Designing a minibinder against a DUF4384 domain-containing protein

The target is a DUF4384 domain-containing protein from the Bacteroidota/Chlorobiota group.

Target sequence: MMNKTIFKIIAISLFSLFVYSKSNAQCIDLVKDKGFTYLDTSKYVPEARFNALPLREGDDVDIYKSFFKGRKYRIVVVAAENMPKLNFKVTNFQRQVLYDSSITKMESWDFTSEMNQNLIISVFVPKQSDKKKKPESGCVAVVIGSIY

Starting binder sequence: MIKEIFKSIYDDQVEEYLKNPTKDPHDIIDDFFIDVQEYLSSKYPKGYKKLREYYLDFIINVQDIDNLDDILEEFEKFFDELESKGIYEEIEKE

Predicted structure:
């Protein structure tokens, strides 16, 4: 005879997994509303898989991406309005830094790939210096597009 | 024409994906559009710009999809929309 309490526990657990899976779609509007504009989709064609997710102050994430010889790329990093200004770096697997937005003060990078290569895009959410404010969290997107 | 070229590119890219089906099936979309863009961008530049609008909607619609069968179903919807909106004929008139 099956205990009704055990059945309710299983059902709640399955519902929680479903709700958790849907949360990843919430940052797509950032790409549509801000990412496509900063990329300039009249010139740069965005990749089919978006890199958009919620981040917190102090978080860092790495995105691994292949770039093909002779193609012109634009990488943009956008964030929700409540987020601090983000930094990003692009490095190769020899750990050479190819771009650092903390130096350039630009949240985008245009380049032509000189070879077929895999690069690492590292996004950093700085901590705000105002110790009285609660740490911010919100959507962040890395939007990559190319011209052929 | 243009419709048959798109279907040929699509068939080739699906076949190529099936050689290593552990890859992200969204790669088929990227590889498809690379080939279509290479064909269209010099010969049909106005048609290429119009097609990009439909491509942007397509890639938004697939962000929640993680399996091949559903990606291929979204491809068929994309092709159906291009045909119903007269996009193939618009490109061919250029």
């Amino acid at each position: 005879m099956m205990n009704k309490t055990i059945f309710k526990i299983i059902a709640i657990s399955l519902f929680s997994l479903f709700v958790y899976s849907k949360s990843n779609a919430q940052c797509i509007d950032l790409v549509k509303d801000k990412g496509f504009t900063y990329l300039d989709t009249s010139k740069y064609v965005p990749e089919a898989r978006f890199n958009a997710l919620p981040l917190r102050e102090g978080d860092d994430v790495d995105i691994y991406k292949s770039f093909f010889k002779g193609r012109k790329y634009r990488i943009v990093v956008v964030a929700a309005e409540n987020m601090p200004k983000l930094n990003f770096k692009v490095t190769n697997f020899q750990r050479q830094v190819l771009y650092d937005s903390s130096i350039t003060k630009m949240e985008s990078w245009d380049f032509t790939s000189e070879m077929n290569q895999n690069l690492i895009i590292s996004v950093f959410v700085p901590k705000q210096s105002d110790k009285k404010k609660k740490p911010e969290s919100g959507c962040v997107a890395v939007v990559i597009g190319s011209i052929y | 024409m243009i419709k048959e070229i798109f279907k040929s590119i699509y068939d080739d890219q699906v076949e190529e994906y099936l050689k290593n089906p552990t890859k992200d099936p969204h790669d088929i979309i990227d590889d498809f559009f690379i080939d279509v863009q290479e064909y269209l961008s010099s010969k049909y530049p106005k048609g290429y710009k119009k097609l990009r609008e439909y491509y942007l909607d397509f890639i938004i619609n697939v962000q929640d999809i993680d399996n091949l069968d559903d990606i291929l179903e979204e491809f068929e919807k994309f092709f159906d929309e291009l045909e119903s909106k007269g996009i193939y004929e618009e490109i061919e008139k250029e």

All structures and outcomes described here are computed predictions, and none comes from a binding experiment.

The first design makes the swap I34L in the binder's second helix and gives a predicted gain. Ile34 rests against the target's Arg71 and Tyr148, while leucine keeps both and also reaches Val45, Ser146 and Ile147. The two side chains are the same size, but leucine branches farther from the backbone, which probably fits this patch better. Although a few neighboring contacts fade, this design becomes the current lead.

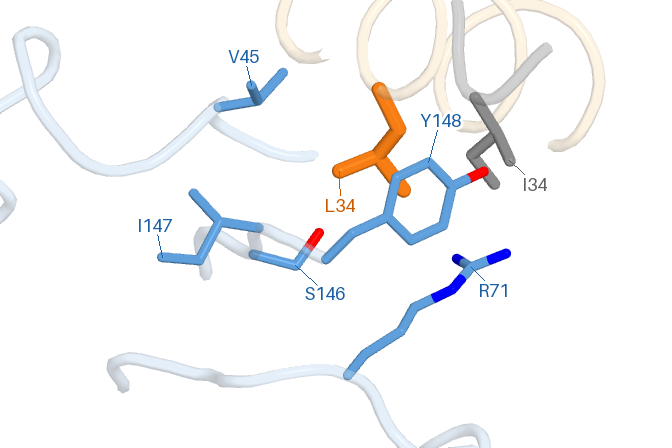
I34L beside target Val45, Arg71, Ser146, Ile147 and Tyr148, with the old side chain gray, the new one orange and the target's residues blue. The close-ups each come from a single predicted structure, whose polar contacts are dashed; the text counts only contacts that most of the models share.

Combining K23Q, D64E and K85E leaves the score about level, and the lead stands. Binder positions 23 and 85 have no lasting contact with the target before or after. Loop position 64 merely trades a glancing contact with the target's Asn24 for one with Ala25.

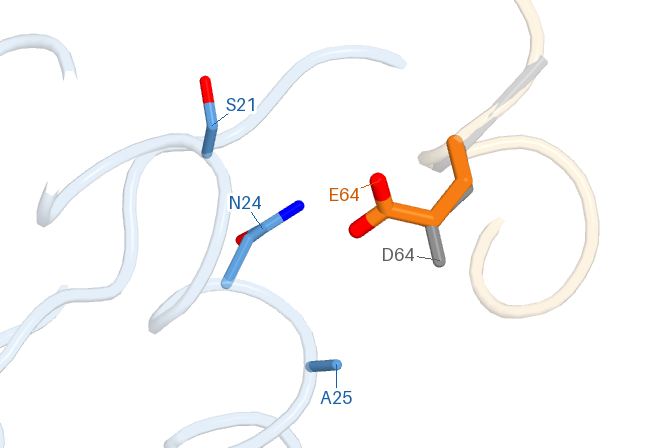
D64E with target Ser21, Asn24 and Ala25.

R52T, in the third helix, also makes no clear difference to predicted binding and is set aside. Arginine lies against the target's Thr41 and Ser42, whereas the shorter threonine only grazes Thr41. The arginine's contacts therefore seem dispensable.

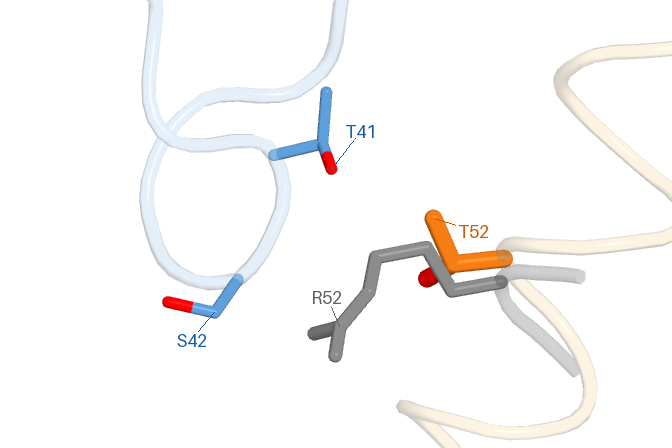
R52T with target Thr41 and Ser42.

With Y48H, Y55H and Q63K, the binder is less likely to bind, by the model, and the lead is unchanged. The two histidines form hydrogen bonds to the target's backbone at Ser42 and Pro46. Lys63 touches the target's Ile28 and Phe50 but lacks the hydrogen bonds that Gln63 makes with Ala48 and Arg49, and binder Ile65 loses its backbone bond to Arg49. Weaker anchoring of this target loop may be the cost, though the three swaps cannot be judged separately.

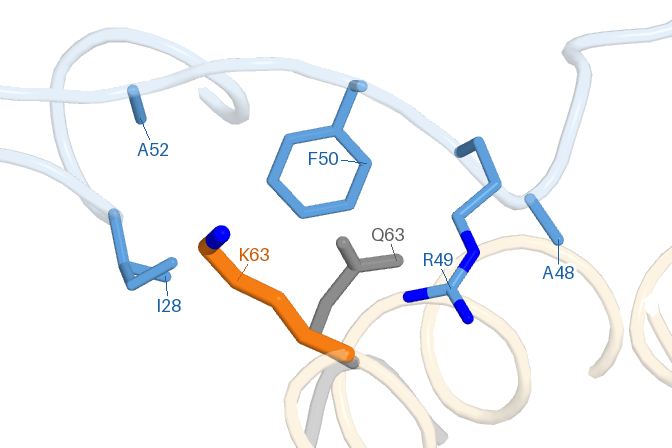
Q63K with target Ile28, Ala48, Arg49, Phe50 and Ala52.

A design carrying D24E, H26R and F33M roughly ties with the lead and is not kept. Glu24 preserves the salt bridge from Asp24 to the target's Arg49, and Met33, like Phe33, only brushes the target's Val45. Arg26 gives up histidine's hydrogen bond to Arg49 and puts a second positive charge near it. That looks unfavorable, and the contacts do not explain why it is tolerated.

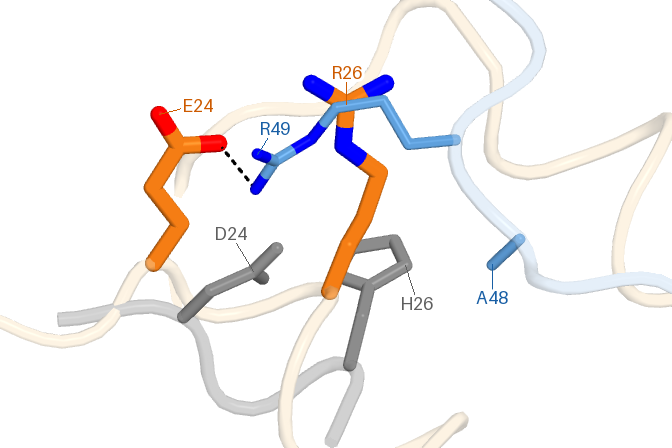
H26R and D24E with target Ala48 and Arg49.

The single swap I59F brings a large predicted loss and is dropped. In the lead, Ile59 of the third helix sits among the target's Phe36, Pro46 and Ala48. Phenylalanine keeps the last two and exchanges Phe36 for Phe50, while binder Leu34 loses touch with the target's Arg71 and Ser146. The rigid ring is probably too bulky for this hydrophobic site and shifts how the binder sits.

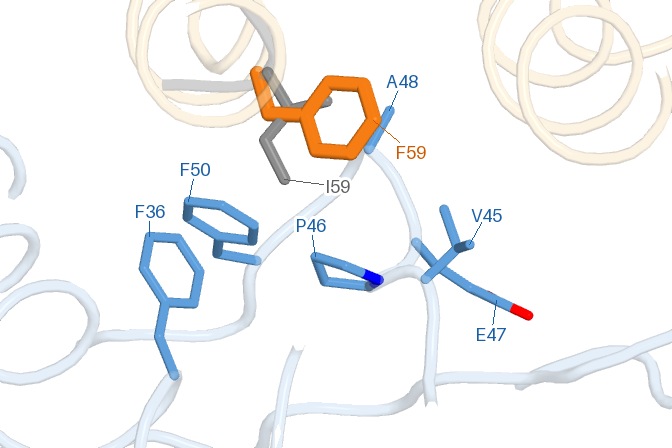
I59F with target Phe36, Val45, Pro46, Glu47, Ala48 and Phe50.

Together, D35N, Q37A and E38H are inferior by the score, so the lead stays. Asn35 lacks the hydrogen bond from Asp35 to the target's Tyr148. Ala37 and His38 only skim the target's Val45 and Tyr148, respectively, where Gln37 and Glu38 make firm contact. All three swaps loosen the second helix's hold, and any of them could contribute.

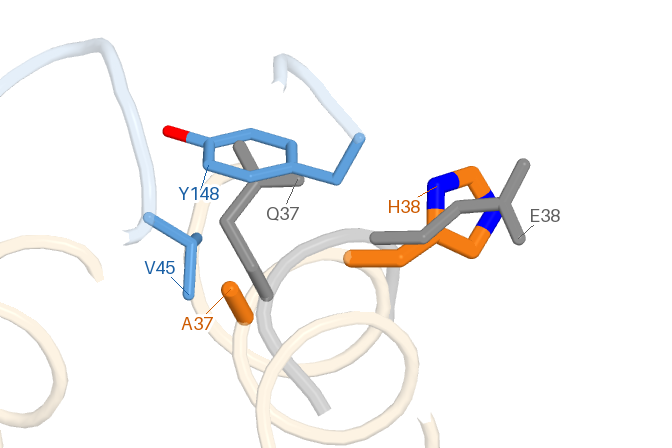
Q37A and E38H with target Val45 and Tyr148.

F33R, Q63L and I65P make a design that is far less likely to bind, by the model, and it is discarded. It cannot be placed reliably on the target, so only the old contacts offer clues. In the lead, binder Phe33 lightly touches the target's Val45, Gln63 hydrogen bonds to Ala48 and Arg49, and the backbone of Ile65 bonds to Arg49. Leucine has no polar side chain, proline has no backbone NH, and arginine brings charge near a hydrophobic residue. Each is a plausible cause.

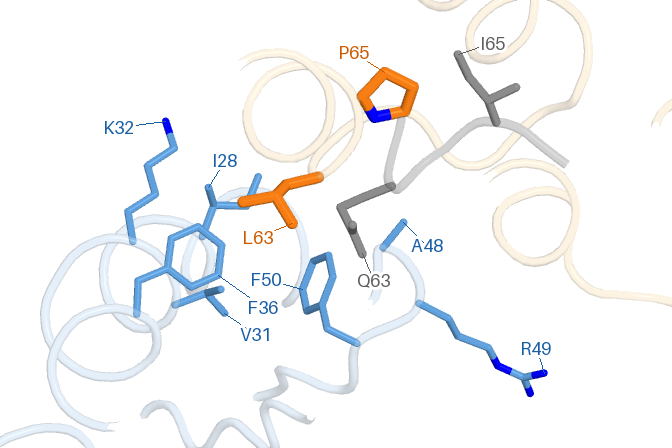
Q63L and I65P with target Ile28, Val31, Lys32, Phe36, Ala48, Arg49 and Phe50.

The swaps D30N, Q37R and D64E produce a predicted gain. Binder Asp30, in the second helix, hydrogen bonds to the backbone of the target's Ala48 but holds a negative charge close to Glu47. Asparagine keeps the bond and the contact with Glu47 without the charge. Arg37 lies against the target's Val45 as glutamine does, and Glu64 has no stable contact. Relief of repulsion is an attractive explanation, but no design tests D30N alone. All three swaps join Leu34 in the current lead.

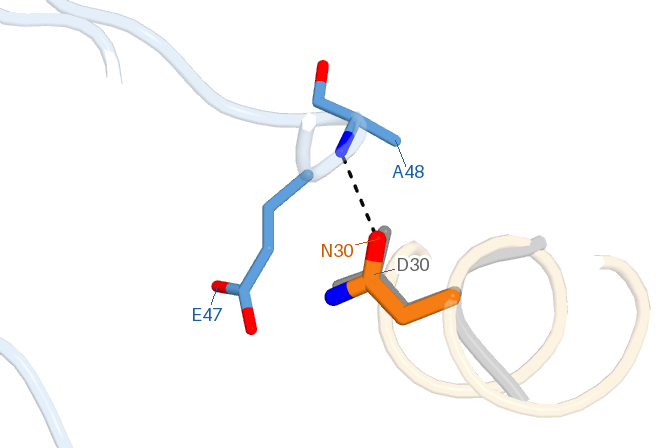
D30N with target Glu47 and Ala48.

Adding R52I, Y55M and K93S is neutral by the score, and none is retained. Ile52 still touches the target's Thr41 and Ser42, without arginine's hydrogen bond to the Thr41 backbone. Met55 stays on the target's Pro46 but gives up tyrosine's bond to that residue's backbone and its contact with Val45. Binder position 93 remains out of contact. These two hydrogen bonds appear nonessential, though small gains elsewhere may offset their loss.

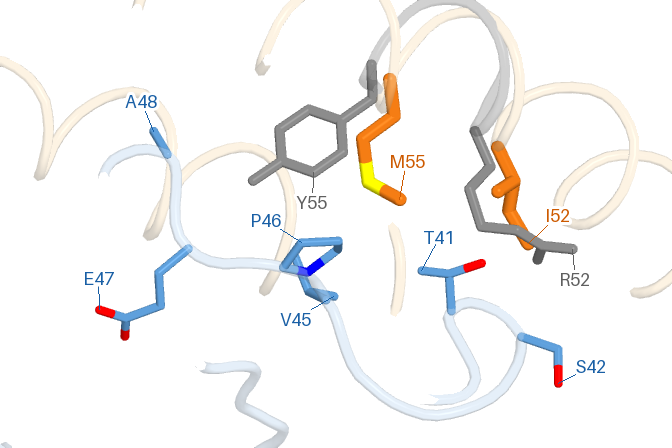
Y55M and R52I with target Thr41, Ser42, Val45, Pro46, Glu47 and Ala48.

L34T is markedly inferior by the score, and leucine stays. Threonine adds a hydrogen bond to the target's Tyr148 but no longer reaches Val45, Arg71 or Ile147. The salt bridge from binder Asp31 to the target's Arg71 disappears, as do the contacts of binder Asp35 and Glu38 with Tyr148. Threonine, like the original isoleucine, branches close to the backbone, and it is also smaller and polar. The comparison suggests that this site rewards hydrophobic reach more than a hydrogen bond.

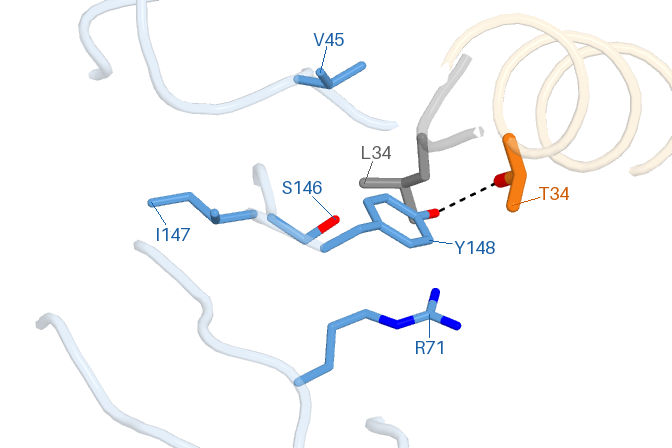
L34T with target Val45, Arg71, Ser146, Ile147 and Tyr148.

With L56F, predicted binding hardly moves, and the lead holds. Leu56 of the third helix contacts the target's Phe36 and Pro46, and phenylalanine keeps both while adding Thr41. There seems to be room for a ring here, unlike at position 59 one helical turn away.

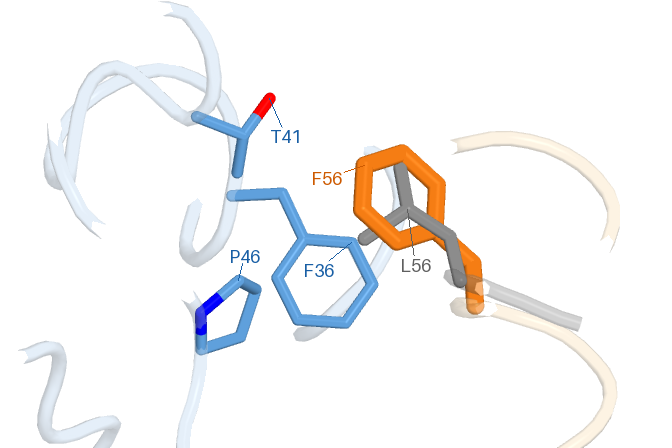
L56F with target Phe36, Thr41 and Pro46.

The swap E38W results in a predicted loss and is left behind. Tryptophan sits against the target's Tyr148 just as glutamate does, and binder Arg37 even gains hydrogen bonds to the target's backbone at Ser42 and Lys43. The contacts do not account for the decline. The design containing His38 also fares worse, which hints that the negative charge or flexibility of glutamate is useful.

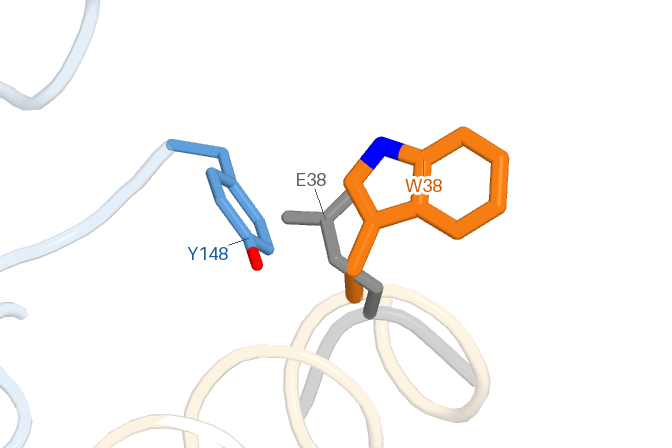
E38W with target Tyr148.

L56E leaves the binder about as likely to bind, by the model, so the lead is kept. Glutamate loses leucine's contact with the target's Pro46, stays against Phe36 and forms a hydrogen bond to Thr41. Tolerance of a charge suggests that this position is partly exposed to water.

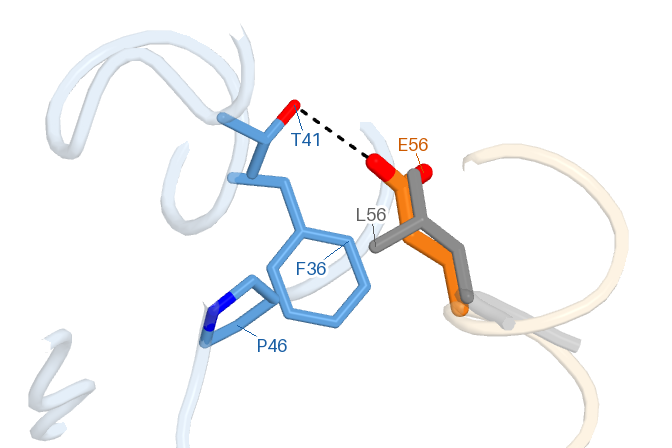
L56E with target Phe36, Thr41 and Pro46.

Shortening the same side chain with L56V gives neither a clear predicted gain nor a loss, and it is not adopted. Valine touches the target's Phe36 but falls short of Pro46. Since aromatic, acidic and small hydrophobic residues all match leucine, position 56 appears to demand little beyond the Phe36 contact they share.

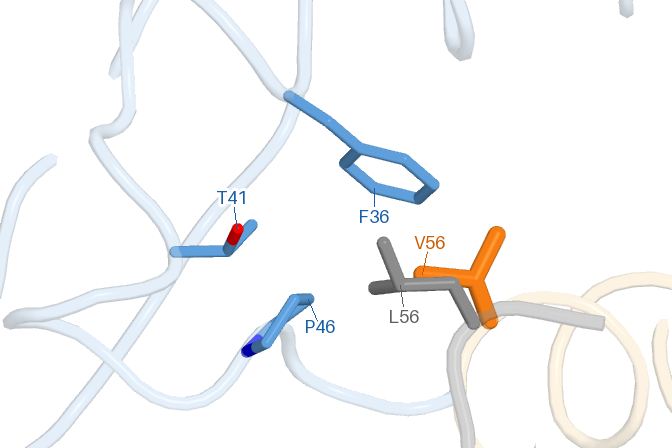
L56V with target Phe36, Thr41 and Pro46.

The best design overall carries D30N, I34L, Q37R and D64E. It is far superior to the starting binder by the score, and its interface is modelled with confidence.

Final binder sequence: MIKEIFKSIYDDQVEEYLKNPTKDPHDIINDFFLDVREYLSSKYPKGYKKLREYYLDFIINVQEIDNLDDILEEFEKFFDELESKGIYEEIEKE

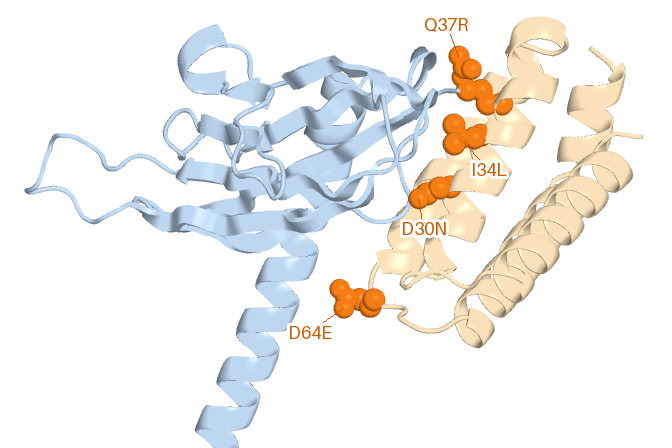
The final complex, with the target pale blue, the binder pale orange and the side chains that differ from the start shown as orange spheres.

For this target, the predictions favor a binder whose second and third helices cover the loop from Val45 to Phe50 and the surfaces beside it. The strongest evidence concerns two hydrophobic binder positions. Leucine suits position 34, where it spans the target's Val45, Arg71, Ile147 and Tyr148. Isoleucine suits position 59, among the target's Phe36, Pro46, Ala48 and Phe50. A small polar residue at the first or a bulky ring at the second is predicted to be very costly.

Around these, the predictions favor polar partners. Binder Asp31 pairs with the target's Arg71, Asp35 and Glu38 meet Tyr148, and Asp24 and Asp66 form salt bridges with Arg49. On evidence from combined swaps only, they also favor neutral Asn30 beside the target's Glu47, a long side chain at binder position 37 against Val45, and Gln63 to hydrogen bond with the target's loop. Tryptophan at binder position 38 is best avoided, and proline at 65 is suspect. Binder positions 52 and 56 accept varied side chains with little predicted effect.